# Exploring a Nanobody Against an Lrp/AsnC Family Regulator, One Mutation at a Time

The target is an Lrp/AsnC family transcriptional regulator from Pseudomonadota.

Target sequence: MDRKILQCLQHNARLSNADLAREVGLSPSACSRRVRDLEETGVIQRYAMLVDPVAAGMPVSVFINVALDKQVEQDLEAFETAIRALPEVMECYLMTGDSDYLLRVVASDVSAFKQFLMDQLTRIPGVANIRSSFALNQVKYLTALPLPE

Starting nanobody, numbered sequentially from its first residue: QVQLQESGGGLVQPGGSLRLSCAASGFTPEIESSGWFRQAPGKEREFVAASASMIGSTNYADSVKGRFTISTDNAKNTVYLQMNSLNSGDTAVYYCAASSEILVRGDRPEGYAYWGQGTQVTVSS

Here is the predicted structure of the unmutated complex.
Amino acid sequence: MDRKILQCLQHNARLSNADLAREVGLSPSACSRRVRDLEETGVIQRYAMLVDPVAAGMPVSVFINVALDKQVEQDLEAFETAIRALPEVMECYLMTGDSDYLLRVVASDVSAFKQFLMDQLTRIPGVANIRSSFALNQVKYLTALPLPE
Amino acid sequence: QVQLQESGGGLVQPGGSLRLSCAASGFTPEIESSGWFRQAPGKEREFVAASASMIGSTNYADSVKGRFTISTDNAKNTVYLQMNSLNSGDTAVYYCAASSEILVRGDRPEGYAYWGQGTQVTVSS
Repeated sequence: MDRKILQCLQHNARLSNADLAREVGLSPSACSRRVRDLEETGVIQRYAMLVDPVAAGMPVSVFINVALDKQVEQDLEAFETAIRALPEVMECYLMTGDSDYLLRVVASDVSAFKQFLMDQLTRIPGVANIRSSFALNQVKYLTALPLPE
Repeated sequence: QVQLQESGGGLVQPGGSLRLSCAASGFTPEIESSGWFRQAPGKEREFVAASASMIGSTNYADSVKGRFTISTDNAKNTVYLQMNSLNSGDTAVYYCAASSEILVRGDRPEGYAYWGQGTQVTVSS
């Protein structure tokens, strides 16, 4: 039941409570209560809409592998705090392997991206190596988790 | 793959100058960082100078600051090392190095994927 609620809302979060209740086979009051419980427990984190980045003037998307200096790798907090303050950084993951972090950065153009590198990313203490890869085409971007049965 | 070729080494008197060149050929659009290292006989390879073109940065070993200048000519895919006020401590084989990554400091040999075969610089009185 809650699995089906999550499936429906992951595909259309603007469903009315009446439509959602009908789809999952609950009364409107039972459906509303279950959704509220999912929200209050944090199973539903937030509701968001997606914007076309080209239409928004942010068509450049770059994946960046960042390696920190070995002498600062044991204190990751300063780097992560700096990254959280940068609105151009859409995603940041601590990674296994040869790099420490994987970032996705958006920019209006390549010149703006170069300026971000010069003025922001490389100025963060401990940043040693950067390898960037421009995303030429977004082949798939799925937000609905495949829920276990 | 990138191939690096140094030139410009030789014998010079103390106080003299030399300019080393390192020409890159092959798959060149991927070079983001360049560096110079040197190795004297019986010593470990040491950092001399580095440049990261996209971020416009240069870095120098303390022993060469103010005397050496790294520069690049992207149209020729060439990196240079201008060496002035040479002394006997500068005698070494000089190696050019390159990386497809942006190396913020560039002072560690492990960051470089491509290396030249070296050119001898000898400062003798």

Every structure and every binding outcome here comes from computer prediction, not from a laboratory measurement.

## 1. I55F

Problem: I55 sits in CDR2 of the nanobody. Can an aromatic ring replace its branched aliphatic side chain?

Solution: I55F is predicted to be very damaging, so the starting design remains the baseline. I55 nestles against L117, M118 and T122 on the target's helices. With F55, the model finds no placement it trusts, so there are no new contacts to interpret. The larger, flat ring may simply not suit a space that isoleucine fills.

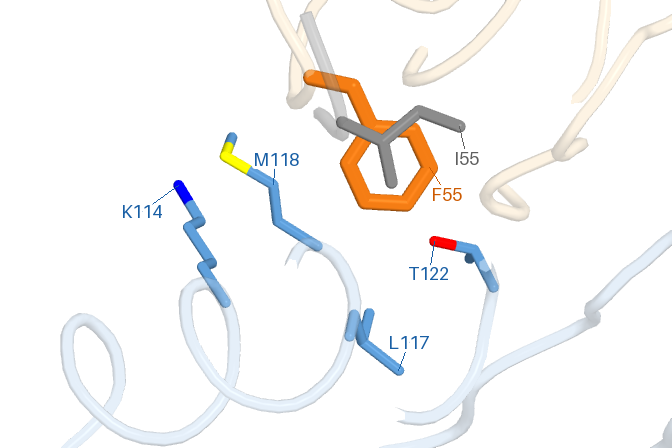
Close-up of I55F, with the old side chain in gray, the new one in orange and the target's K114, L117, M118 and T122 in blue. Dashes in these pictures mark polar contacts in a single prediction; the text follows the consensus of the predictions, so the two can differ.

## 2. M54W

Problem: Next door in CDR2 is M54, a long, flexible, nonpolar residue. What happens when it becomes tryptophan, the largest side chain available?

Solution: Predicted affinity is much lower, and M54 stays. The methionine lies against the target's K114 and L117. W54 keeps both neighbors and adds F113, so the contact list alone does not explain the drop. One possibility is that the bulky, rigid ring system is harder to accommodate than methionine.

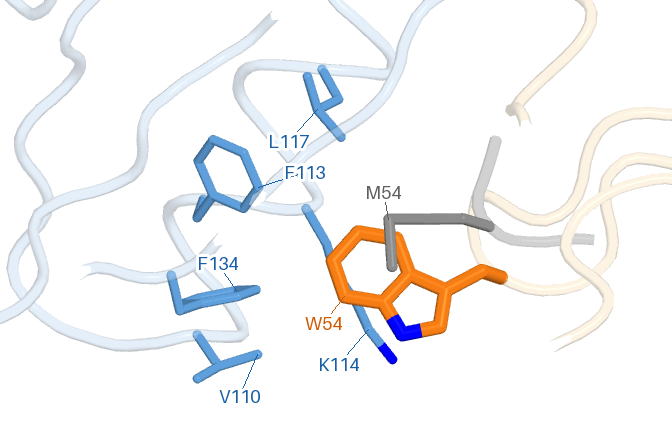
Close-up of M54W, with the target's V110, F113, K114, L117 and F134.

## 3. I102T

Problem: I102 is in CDR3. Threonine is also branched, but smaller and partly polar. Is it an adequate substitute?

Solution: The design with T102 scores below the baseline, which is unchanged. Both residues pair with the target's I130 through a backbone-to-backbone hydrogen bond, and both side chains touch I130. What differs is the character of the surface: threonine probably offers the nonpolar I130 a less greasy partner.

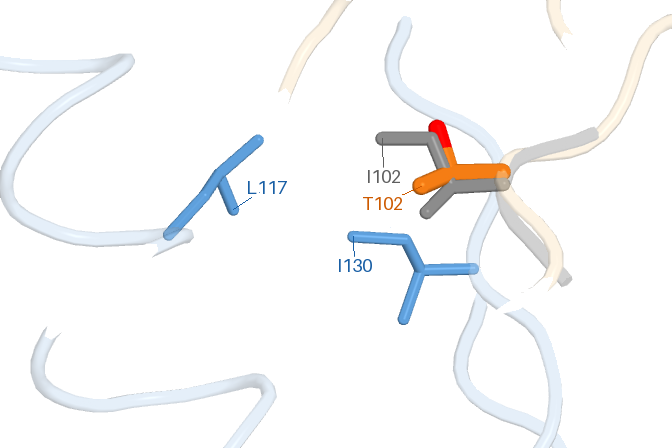
Close-up of I102T, with the target's L117 and I130.

## 4. V104M

Problem: Also in CDR3, V104 is compact and nonpolar. Would the longer methionine do better?

Solution: V104M is predicted to impair binding, and the baseline keeps its valine. V104 rests against the target's T122, V127 and A128 and shares a backbone-to-backbone hydrogen bond with A128. M104 retains all of this, so the contacts do not account for the loss. The extra length may fit less comfortably.

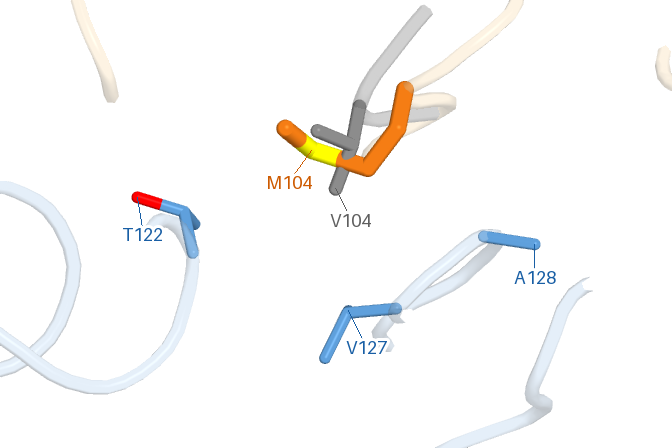
Close-up of V104M, with the target's T122, V127 and A128.

## 5. M54Q

Problem: Back to CDR2. Glutamine is similar to methionine in length but polar. Does M54 need to be nonpolar?

Solution: This design ranks lower than the baseline, so M54 is retained again. Q54 still lies against the target's K114 but no longer reaches L117. A polar amide is likely a poorer match for leucine than methionine's nonpolar chain.

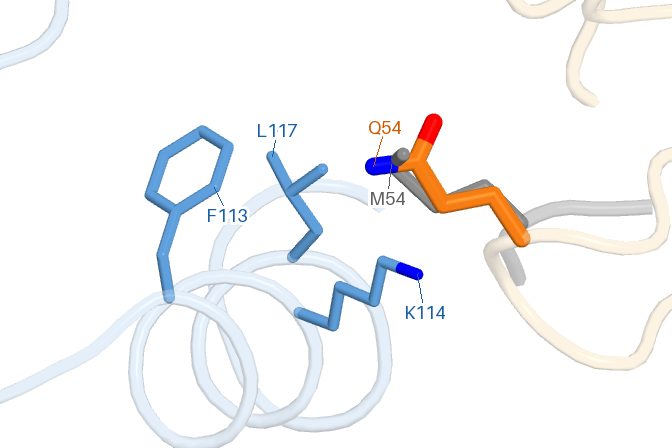
Close-up of M54Q, with the target's F113, K114 and L117.

## 6. L103V

Problem: L103 lies in CDR3 between two residues already examined. What does trimming it to valine do?

Solution: Predicted affinity is higher, and L103V becomes part of the new baseline. Curiously, the side chain itself does less: L103 leans on the target's N129, while V103 only grazes A128 and N129. The gains appear nearby, where E101 now contacts N129 and the backbone of G111 forms a hydrogen bond with it. The smaller side chain may let the rest of the loop settle closer.

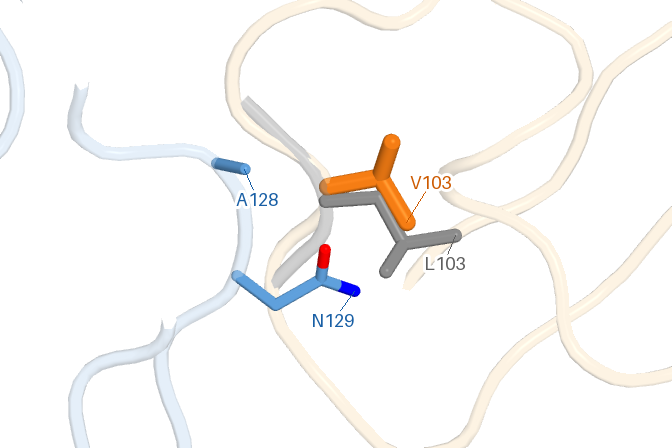
Close-up of L103V, with the target's A128 and N129.

## 7. G111T

Problem: G111, farther along CDR3, has no side chain. Can it take on a small, polar one?

Solution: G111T scores below the baseline, so glycine stays. The backbone hydrogen bond to the target's N129 survives, and T111 adds no contact of its own. The contacts leave the decline unexplained, though a branched side chain may restrict a spot where glycine is flexible.

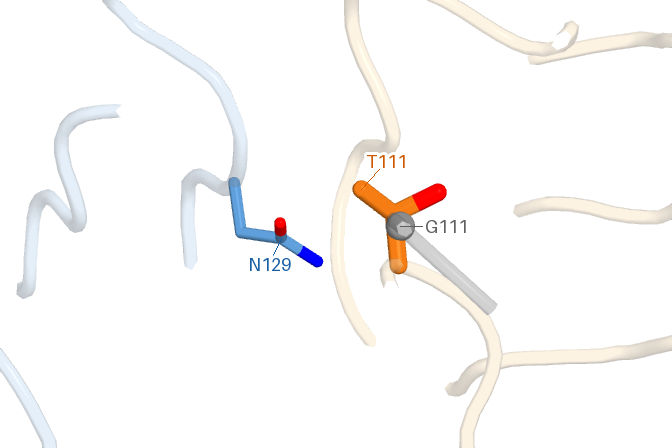
Close-up of G111T, with the target's N129.

## 8. R105T

Problem: R105 is a long, positively charged CDR3 residue. Is it expendable, with threonine in its place?

Solution: Binding is predicted to weaken, and the baseline holds on to R105. Neither residue does more than brush the target's A128, but with T105 the nearby E101 loses its contact with N129. Removing a positive charge may also reduce the general attraction to the target's acidic D69.

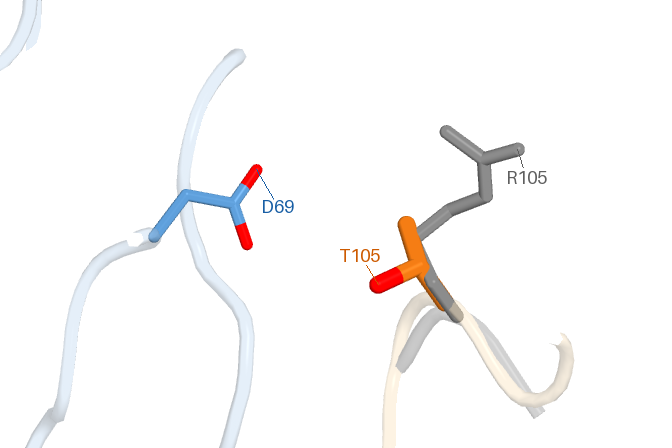
Close-up of R105T, with the target's D69.

## 9. G111D

Problem: If position 111 carries a negative charge instead of a bare glycine, how does the design respond?

Solution: It ranks far lower, and G111 remains in the baseline. The backbone hydrogen bond to the target's N129 disappears, leaving D111 with only a glancing touch on that residue. Like charges repel, so the target's D69 may make this an unfavorable place for an acid.

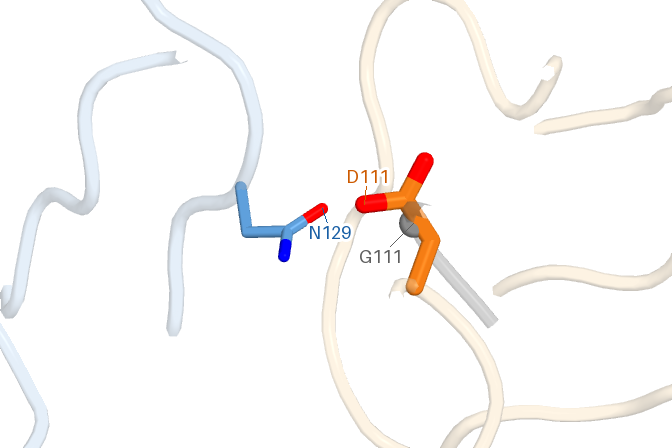
Close-up of G111D, with the target's N129.

## 10. V103R

Problem: V103 is small and makes little contact. Could a long, charged arginine use the space better?

Solution: No: V103R is predicted to be severely damaging, and V103 stays. R103 does lie against the target's N129, and the neighboring R105 gains a salt bridge with D69. However, G111 loses its backbone hydrogen bond to N129. The large side chain may disturb the loop by more than the new contacts repay.

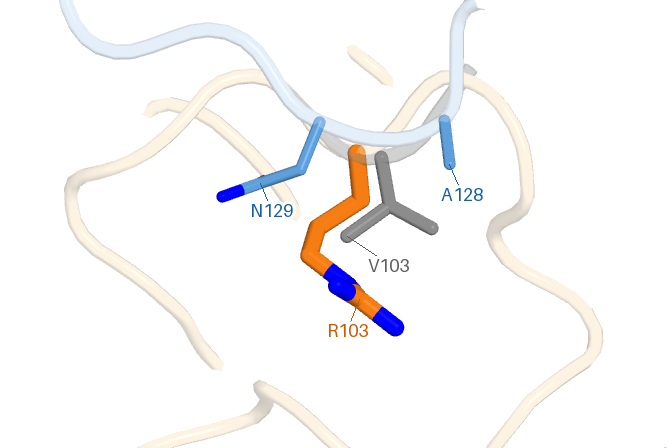
Close-up of V103R, with the target's A128 and N129.

## 11. I102Y

Problem: Threonine has been tried at position 102. What about tyrosine, which is large and aromatic?

Solution: Predicted affinity falls steeply, so I102 is kept. Y102 preserves the backbone pairing with the target's I130, still touches its side chain and adds T122. Yet I55, over in CDR2, loses its contacts with L117 and T122. The bigger ring probably crowds a region that I55 also needs.

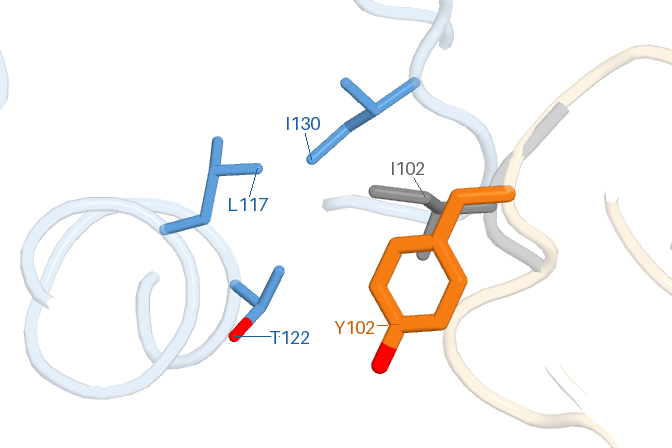
Close-up of I102Y, with the target's L117, T122 and I130.

## 12. V104I

Problem: Isoleucine is valine with one more carbon. Is there room for it at position 104?

Solution: This design ranks below the baseline, which keeps V104. In the current baseline, V104 touches the target's T122, V127, A128 and I130. I104 drops I130 while keeping the others and the backbone pairing with A128. Even a small increase in size seems to fit less well here.

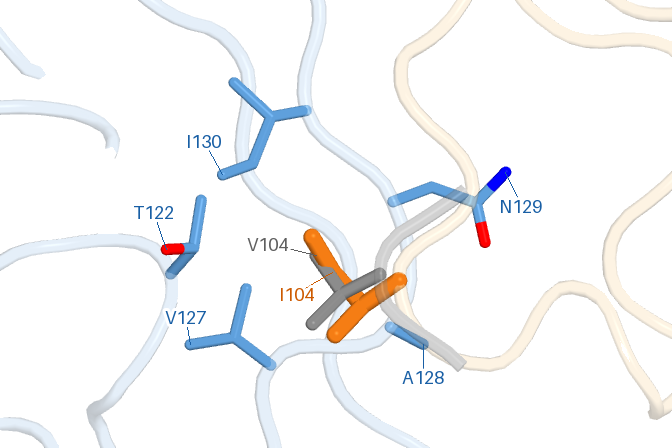
Close-up of V104I, with the target's T122, V127, A128, N129 and I130.

## 13. I102L

Problem: Leucine has the same atoms as isoleucine, branched differently. Does the shape matter at position 102?

Solution: I102L is predicted to be tolerated, with essentially no change, and the baseline keeps isoleucine. L102 maintains both the backbone pairing and the side-chain contact with the target's I130. I55 loses its touch on T122, apparently at little cost. Similar size and greasiness plausibly explain the near tie.

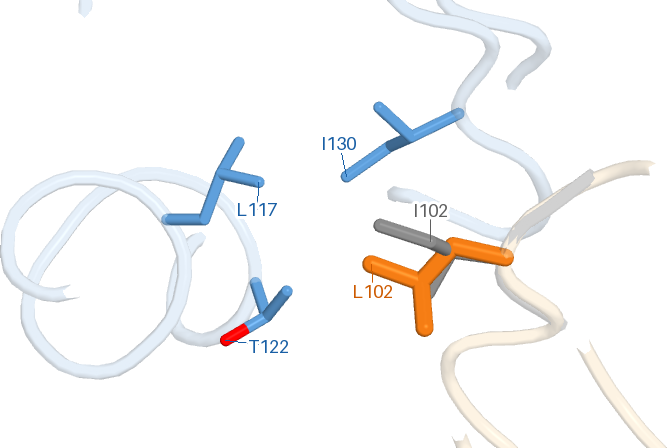
Close-up of I102L, with the target's L117, T122 and I130.

## 14. G111R

Problem: Position 111 has now seen threonine and aspartate. What does a long, positively charged side chain do there?

Solution: G111R is predicted to be advantageous and joins L103V in the baseline. The backbone hydrogen bond to the target's N129 remains. The new side chain adds a salt bridge with D69, a hydrogen bond to the backbone of L68, and contact with A128 and N129. E101 no longer lies against N129, but opposite charges meeting at D69 likely more than compensate.

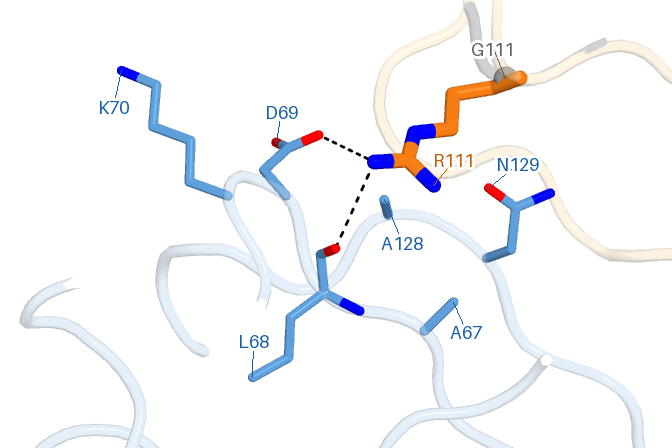
Close-up of G111R, with the target's A67, L68, D69, K70, A128 and N129.

## 15. R111Y

Problem: Tyrosine is also large and can form hydrogen bonds, but it has no positive charge. Can it stand in for R111?

Solution: The design scores far below the baseline, and R111 stays. Y111 touches only the target's A128, losing the links to L68, D69 and N129. R105 picks up a salt bridge with D69 while R108 gives up its own, so the neighbors merely trade places. Without its charge, residue 111 cannot form the ionic link to D69, a likely part of the loss.

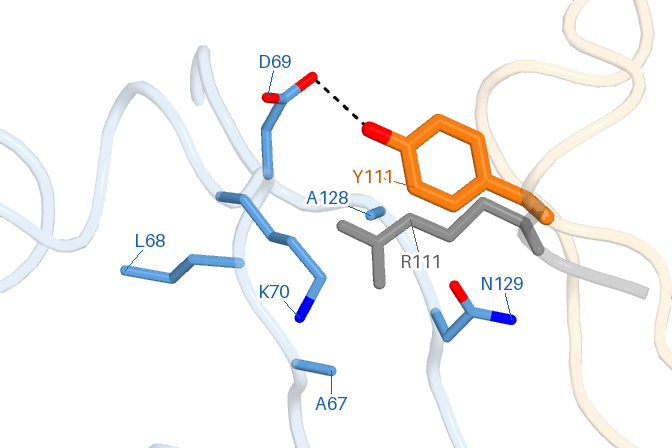
Close-up of R111Y, with the target's A67, L68, D69, K70, A128 and N129.

## The best design

The best design overall carries L103V + G111R and is predicted to bind better than the starting nanobody.

Final nanobody sequence: QVQLQESGGGLVQPGGSLRLSCAASGFTPEIESSGWFRQAPGKEREFVAASASMIGSTNYADSVKGRFTISTDNAKNTVYLQMNSLNSGDTAVYYCAASSEIVVRGDRPERYAYWGQGTQVTVSS

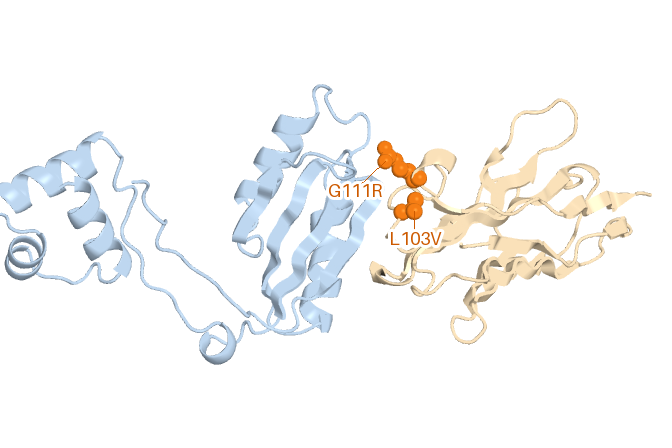
The whole final complex, with the target in pale blue, the nanobody in pale orange and the side chains of L103V and G111R as orange spheres.

## What this target wants from a binder

The predictions favor a nonpolar core flanked by charge. In CDR2, M54 and I55 meet the target's helices around K114, L117, M118 and T122. Flexible or branched aliphatic side chains suit this area; aromatic rings at either position, or a polar one at 54, are best avoided.

In CDR3, residues 102 and 104 pair with the target strand through their backbones. Position 102 favors a mid-sized aliphatic, isoleucine or leucine, over threonine or tyrosine. Position 104 favors compact valine over even slightly larger residues. Position 103 favors valine over leucine, and especially over arginine, perhaps because a small residue leaves the loop undisturbed.

Charge helps where it meets its opposite. E101 pairs with the target's R131, while R108 and R111 pair with D69. At 111, arginine is favored over glycine, threonine, aspartate and tyrosine. R105 also appears worth keeping, though its role is less clear. But the poor showing of arginine at 103 is a caution: a positive charge near this site is not enough by itself, and position matters.

Finally, more contacts do not guarantee a better prediction. M54W gains a neighbor and ranks far lower, while L103V touches less through its own side chain and ranks higher.